Interviewer: The target is a single-stranded DNA-specific exonuclease from Clostridium: MEIIEENVHYLKQLKFHNPFFMDGMQKAIDKVVKAVNNREKIIIYGYSDVDSIYGISILFLLLKYLNADVEYFIPDDMDEEYRISSESLKDYIRYLGADLLITVGCGSNSKKEIILAKQLGMEVIITDYHEIYEDCKQAILINPNKKFCKYPFKYLSAAGIAFKFCEAISMYYKIKGVYKYIDLAMLGTISSKFPIKEENRTIVDVGLEHLAATNNYGIKALIKINRFKEFNEGMAVKLVESVISTKSVVGRIDNARIAVELFTTHDSYRALQIAKYLNKEVLKK

The starting design is a 64-residue minibinder: DELEELEEAYENAIDAYEDFVEAYEKVSSSDDPSPDDKFDLLDAYIFLVFYVEQFAMKLSKFLS

Modelled complex:
Amino acid sequence: MEIIEENVHYLKQLKFHNPFFMDGMQKAIDKVVKAVNNREKIIIYGYSDVDSIYGISILFLLLKYLNADVEYFIPDDMDEEYRISSESLKDYIRYLGADLLITVGCGSNSKKEIILAKQLGMEVIITDYHEIYEDCKQAILINPNKKFCKYPFKYLSAAGIAFKFCEAISMYYKIKGVYKYIDLAMLGTISSKFPIKEENRTIVDVGLEHLAATNNYGIKALIKINRFKEFNEGMAVKLVESVISTKSVVGRIDNARIAVELFTTHDSYRALQIAKYLNKEVLKK
Amino acid sequence: DELEELEEAYENAIDAYEDFVEAYEKVSSSDDPSPDDKFDLLDAYIFLVFYVEQFAMKLSKFLS
Repeated sequence: MEIIEENVHYLKQLKFHNPFFMDGMQKAIDKVVKAVNNREKIIIYGYSDVDSIYGISILFLLLKYLNADVEYFIPDDMDEEYRISSESLKDYIRYLGADLLITVGCGSNSKKEIILAKQLGMEVIITDYHEIYEDCKQAILINPNKKFCKYPFKYLSAAGIAFKFCEAISMYYKIKGVYKYIDLAMLGTISSKFPIKEENRTIVDVGLEHLAATNNYGIKALIKINRFKEFNEGMAVKLVESVISTKSVVGRIDNARIAVELFTTHDSYRALQIAKYLNKEVLKK
Repeated sequence: DELEELEEAYENAIDAYEDFVEAYEKVSSSDDPSPDDKFDLLDAYIFLVFYVEQFAMKLSKFLS
């Protein structure tokens, strides 16, 4: 009886918002569902920063679970304005046969590049948090900072937004288990610059509760090699830093694609191999 | 049509409620519920809240 009342009270205190309150979410889900059902090629596009790596990993895991034709692309060069790279579109992504481009943590101010992607035959969905200073009607923009967006919380990280996007996809398909990715969302959120309050506090608190019992083979491998015994925010940061340096963006580019493999593999032996490799690389400095 | 959408929203909310009750009973009947059962309860709760909101919204539209 006491446990029952405590569980209901706990659930009611969680500050998770309906993902469809993000402006454009329903239209974005319609595009994703079309691409999944028609086996259209989906490319997840994001940069090599820590937050984006987790956001890319979350979205990739869900789309693979849905048996989508999905790949991810992390450009070699960082754009200071977090724009989509025209060269990446023309020289690489087009030749992958991309039908749908979904960004993680970038693309809010990429009007020229979005127009180019559409000319090349791609539909574009932007998931991002950056301040918006361009008006682009050619893509669906999922960004809580969008003018007139009614989403109650404005400080989601790239991983947080990717998680909410995956939540919306899961609600469409009526599939359970999306909250098993909350640990990745927490790791991205704590690695971001955003304040840990309101919905971010909920992501972090729920993610920490589930971290020790994670279903992610990459996270399991990191827990094992670091011999973590207790899980608080500080230890979660150390878990991230054991394979991804948060102090140098340039140094992470070479290992960003391998880090996404770490967090998306379903092979526990491969996960342990990658975790040891990346941990050794970080220790070399 | 609006009536069909309302009926579907109702059925989805009922299904989500039943899933939540099942997940809740599983956790509540155990002294040491598994992590998977706790995940299932969280998922079921979030889905319940979502589908109840969808039904309420469709009902309001239908009645307006």

Where do they meet?

Designer: The binder's second helix lies across a largely hydrophobic target surface including L11, F16, M171 and Y179, beside the exposed backbone of residues 177 to 179. Its first helix reaches target I4, K174 and K176. All structures and outcomes here are computed predictions, untested by experiment.

Interviewer: With that design as our template, what does the substitution F39L do?

Designer: Binder F39, on the second helix, rests against target Y179, K180 and H210. The candidate outperforms the template by a wide margin in silico and takes its place. Leucine keeps Y179 and H210, while binder D36 and D43 gain hydrogen bonds to target N215 and the V178 backbone, respectively. The smaller side chain may let its neighbours settle closer.

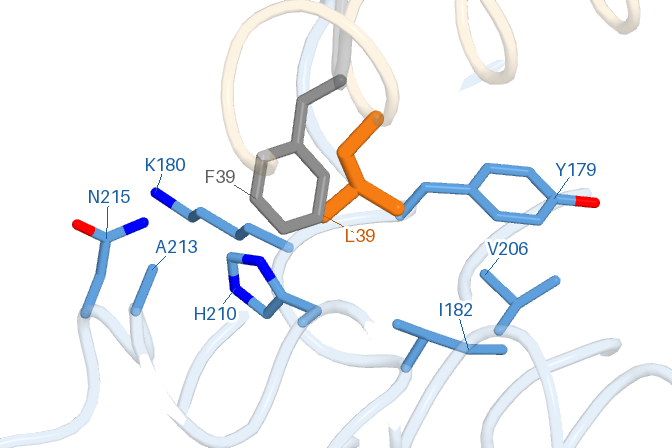
F39L beside target Y179, K180 and H210, with the old side chain gray, the new one orange and target residues blue. Each close-up shows one of several predicted models, with close polar atoms joined by dashes; the discussion ignores those that don't recur across predictions.

Interviewer: What about Y51F, further along that helix?

Designer: The tyrosine hydrogen-bonds to the backbone of target M171. Performance is essentially unchanged, so the template stays. Phenylalanine only grazes target M171 and K174, suggesting the bond contributes little.

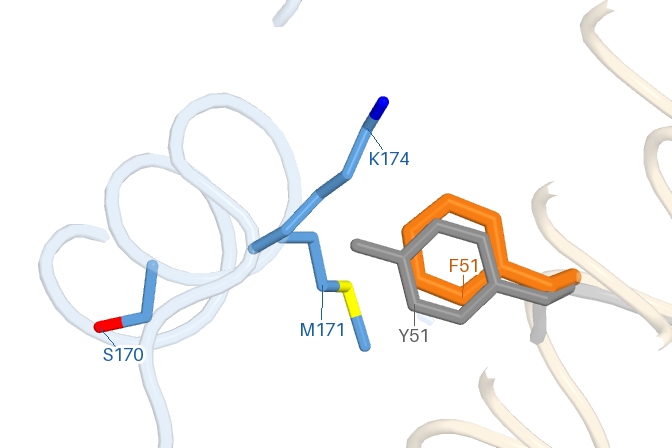
Y51F with target S170, M171 and K174.

Interviewer: And Y24M, D43L and F50G together?

Designer: Binder Y24 bonds to the backbone of target I4, D43 to that of G177, V178 and Y179, and F50 covers target N18, F20 and M171. This candidate underperforms severely in silico, and no reliable pose emerges. Leucine's side chain cannot accept hydrogen bonds, and glycine may weaken the helix, but the blame cannot be apportioned.

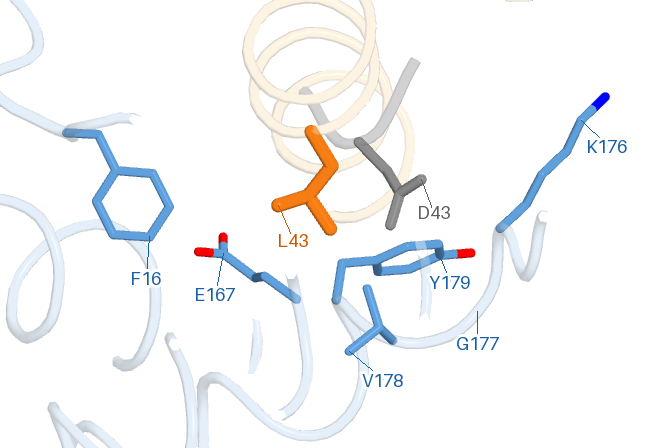
D43L with target G177, V178 and Y179.

Interviewer: How does E8N fare, on the first helix?

Designer: Binder E8 just brushes target K174, and the candidate ties with the template. Asparagine finds no lasting contact, so the position seems peripheral.

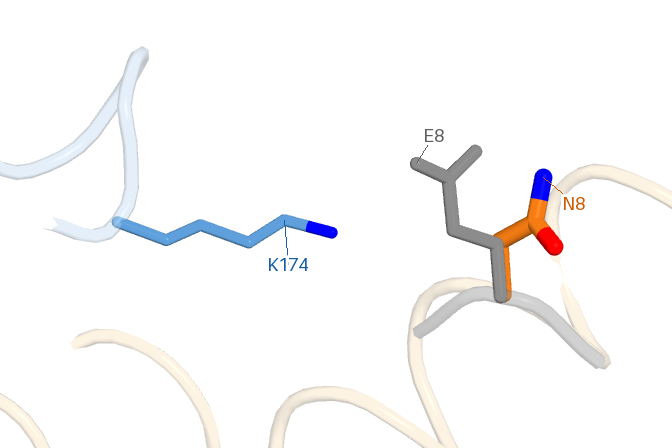
E8N with target K174.

Interviewer: What happens with F47Y?

Designer: On the second helix, F47 nestles against target S170, M171 and V178. Tyrosine underperforms in silico. It adds hydrogen bonds to target S170 and the I175 backbone but loses V178. Those bonds may not repay the cost of taking a hydroxyl out of water.

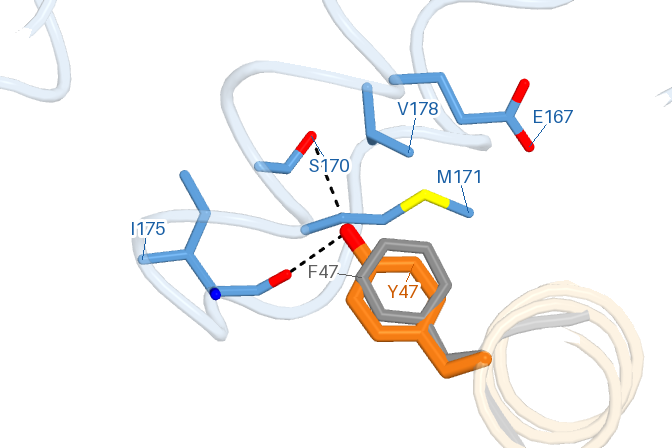
F47Y with target S170, M171, I175 and V178.

Interviewer: Suppose F20D, Y45R and I46Y come together?

Designer: Binder F20 skims target V8 and L11, Y45 meets L11 and K12, and I46 sits against F16 and Y179. In silico, the combination underperforms heavily. The binder shifts: D20 pairs with target K176, R45 reaches N7 and Y10, and Y46 meets M171 and Y179. Several first-helix contacts disappear. New charges or extra bulk could each disturb the hydrophobic fit.

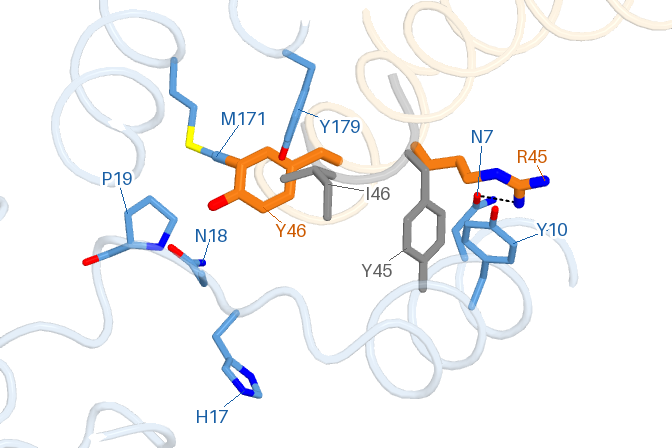
I46Y and Y45R with target N7, Y10, M171 and Y179.

Interviewer: And Y24Q with F50W and Y51I?

Designer: Binder Y24 holds target I4, F50 lies over N18, F20 and M171, and Y51 bonds to the M171 backbone. The candidate greatly underperforms in silico. Tryptophan spreads onto target H17, P19 and E167, but both tyrosine hydrogen bonds vanish, and binder F47 leaves target S170 and V178. The larger ring might displace it, though no substitution is isolated.

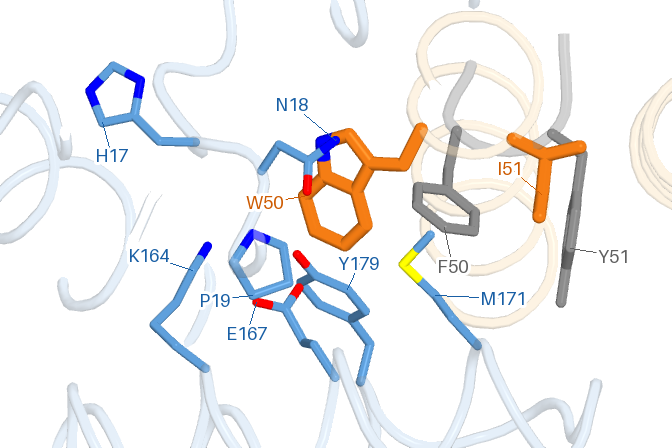
F50W and Y51I with target H17, N18, P19, E167 and M171.

Interviewer: What of I46T alone?

Designer: Binder I46 spans target F16 and Y179, in the middle of the site. Threonine underperforms by a large margin in silico. It keeps only Y179, and binder D43 loses its bond to that residue's backbone. A smaller, polar side chain probably fills this hydrophobic spot poorly.

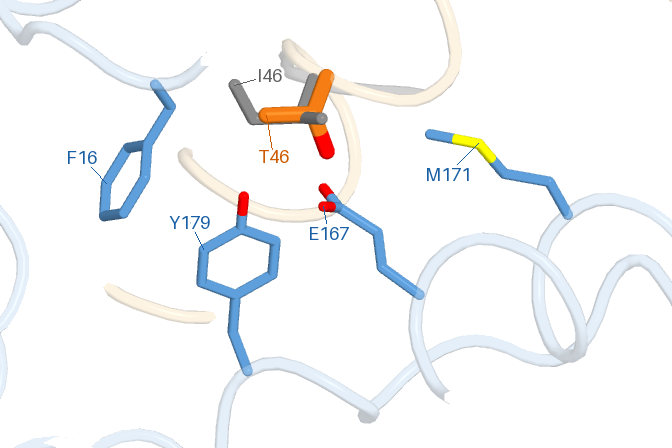
I46T with target F16 and Y179.

Interviewer: How about L42I, D43E and E53Q?

Designer: Along the second helix, L42 touches target L11, L14, F16 and Y179, D43 grips the backbone from G177 to Y179, and E53 hardly reaches N18. Together the substitutions outperform the template in silico, and all join F39L in the new one. Isoleucine contacts target Y10, L14, Y179 and V206. Glutamate keeps the backbone bonds and also leans on target K176, while glutamine hydrogen-bonds to N18. Any of these could contribute.

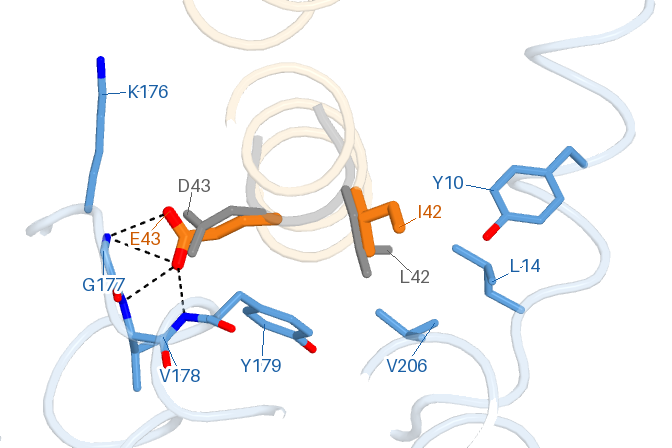
L42I and D43E with target Y10, L14, K176, Y179 and V206.

Interviewer: What does Y51F do on this template?

Designer: Here the tyrosine both touches target M171 and bonds to its backbone. The result is level again, and tyrosine stays. Phenylalanine lies against target M171 and K174, so the hydroxyl appears dispensable.

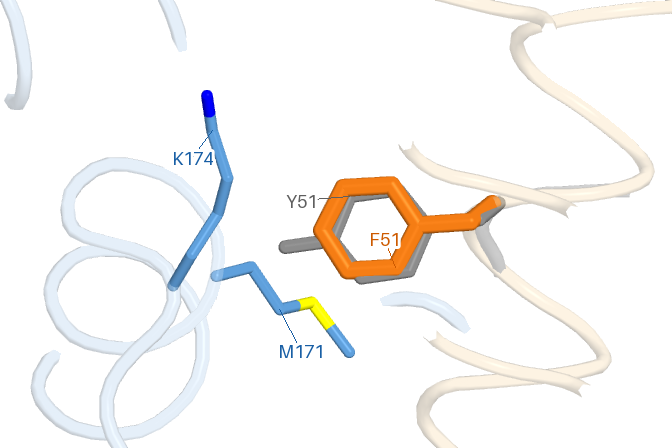
Y51F with target M171 and K174.

Interviewer: And D19L?

Designer: D19, on the first helix, forms a salt bridge with target K176. The substitution makes no appreciable difference, although leucine has no stable partner. Perhaps water competes well enough that the bridge is worth little.

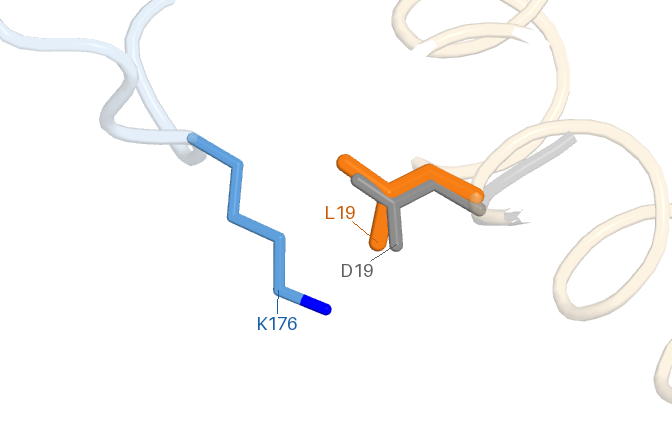
D19L with target K176.

Interviewer: Binder F50 covers target N18, F20 and M171. What follows from F50N?

Designer: The candidate roughly matches the template. Asparagine loses target F20 but keeps the others, and its backbone bonds to N18. Added contacts from binder I46 and F47 may compensate for the ring.

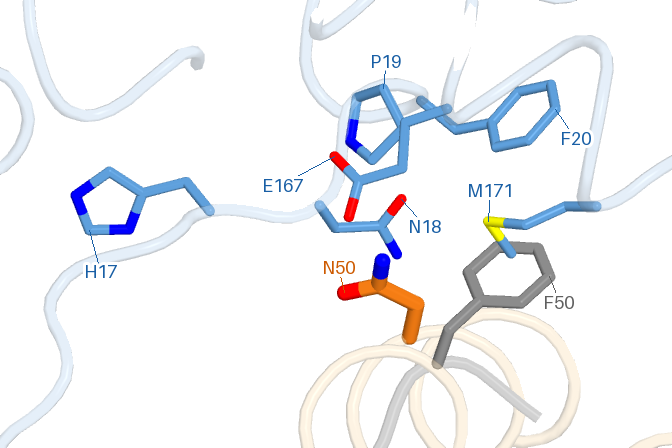
F50N with target N18, F20 and M171.

Interviewer: What about F20Y in the binder?

Designer: That first-helix ring now rests on target L11. Tyrosine performs comparably and makes the same contact, its hydroxyl apparently unused.

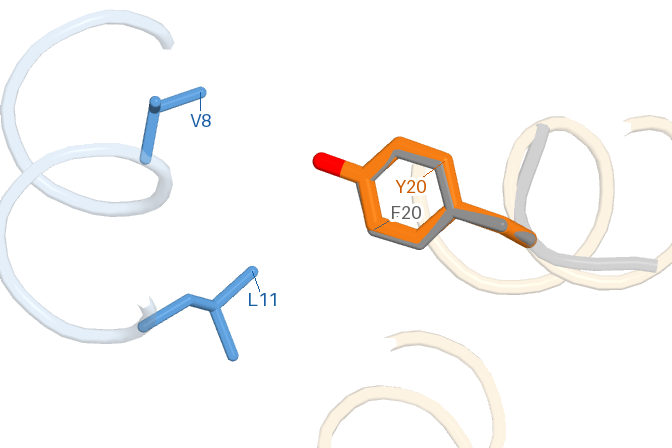
Binder F20Y with target V8 and L11.

Interviewer: And Y24F, a turn away?

Designer: Binder Y24 lies along target I4, N7 and V8, bonding to the I4 backbone. It is a draw in silico. Phenylalanine keeps the packing and adds target L11, possibly offsetting the lost bond.

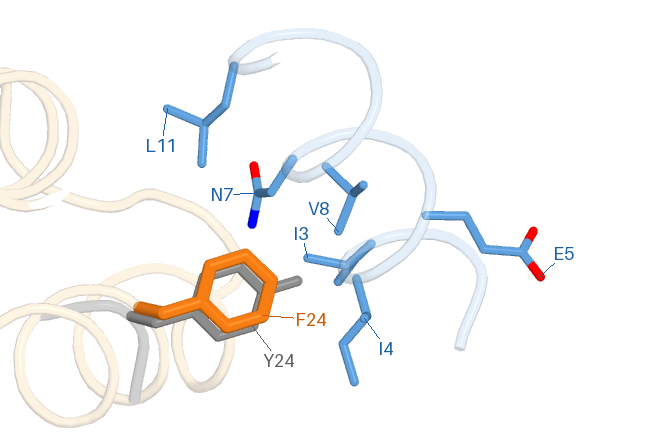
Y24F with target I4, N7, V8 and L11.

Interviewer: How do Y24I, L41S and Y45F combine?

Designer: Binder Y24 has those same contacts, while L41 and Y45 both touch target L11. The candidate neither outperforms nor underperforms in silico. Isoleucine retains only target N7 and serine scarcely reaches L11, but phenylalanine meets L11 and K12. Binder I42 also trades target Y10 for L11, so neighbours may be covering for one another.

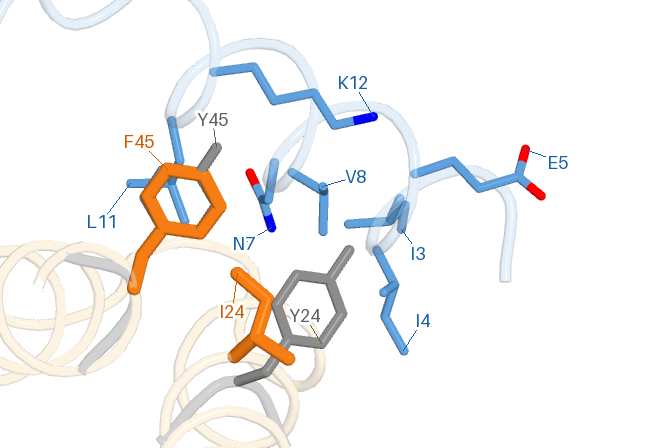
Y24I and Y45F with target N7, L11 and K12.

Interviewer: What about L41I, Y45M and F47W?

Designer: Binder L41 and Y45 share target L11, and F47 sits against S170, M171 and V178. This set underperforms in silico. Isoleucine loses contact, methionine keeps L11, and tryptophan adds target I175 and a hydrogen bond to E167. Meanwhile, binder F20 and Y24 lose contacts. The bulkier ring may tilt the binder, but the other substitutions could be responsible.

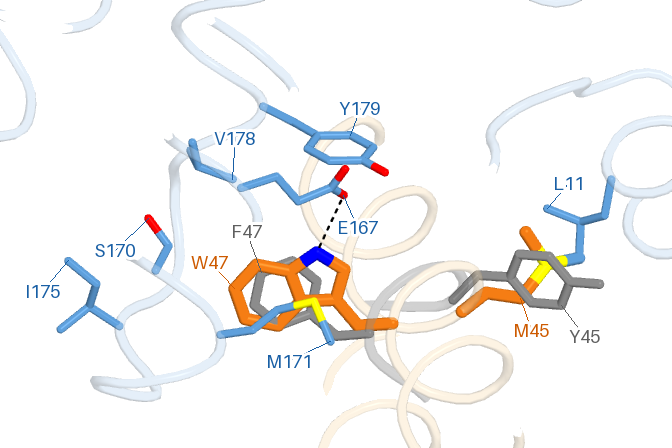
F47W and Y45M with target L11, E167, M171 and I175.

Interviewer: And I42V?

Designer: Binder I42 touches target Y10, L14, Y179 and V206. Valine comes out about even and is not adopted. It loses only V206, which suggests that contact is optional.

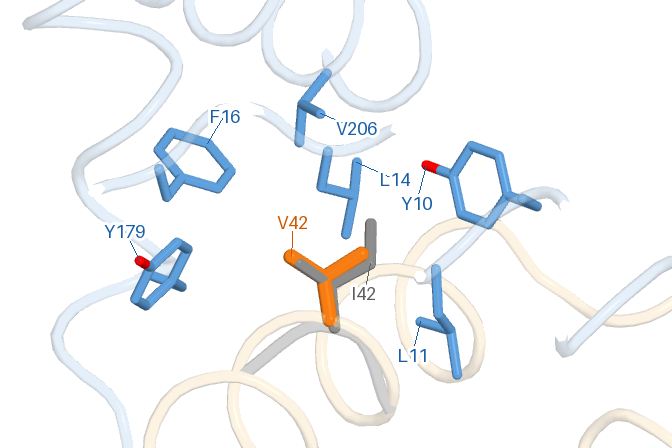
I42V with target Y10, L14, Y179 and V206.

Interviewer: Which design is best overall?

Designer: The template carrying F39L, L42I, D43E and E53Q, which far outperforms the start in silico and has a confidently predicted interface. Its sequence is: DELEELEEAYENAIDAYEDFVEAYEKVSSSDDPSPDDKLDLIEAYIFLVFYVQQFAMKLSKFLS

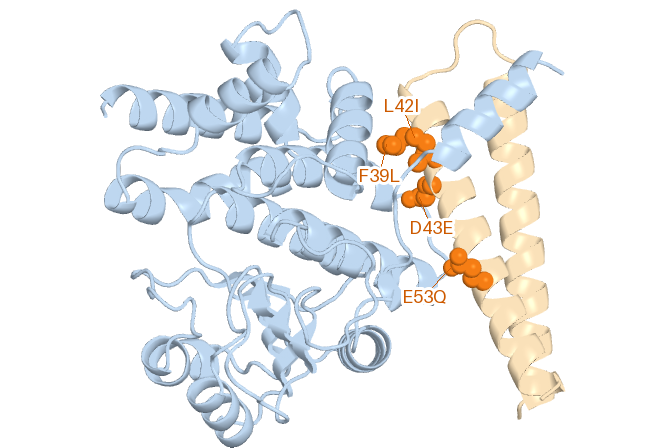
The final complex, with the target pale blue, the binder pale orange and side chains that differ from the start as orange spheres.

Interviewer: So what does this target want from a binder?

Designer: The predictions favor a closely fitted hydrophobic face on the second helix. Single substitutions give the clearest evidence: leucine over phenylalanine at binder position 39, near target Y179 and H210; isoleucine over threonine at 46, against F16 and Y179; and phenylalanine over tyrosine at 47, against M171 and V178.

They also favor a branched hydrophobic residue at binder position 42, a carboxylate at 43 to meet the target backbone from G177 to Y179, and glutamine at 53 beside target N18, although those substitutions succeed only as a group. Binder positions 8, 19, 24, 50 and 51 each tolerate some change.

Avoid adding polarity at 46 or 47, and be wary of combinations that bring larger rings into the centre, put charges beside target L11 or remove the carboxylate at 43. Extra hydrogen bonds alone do not ensure better predicted binding.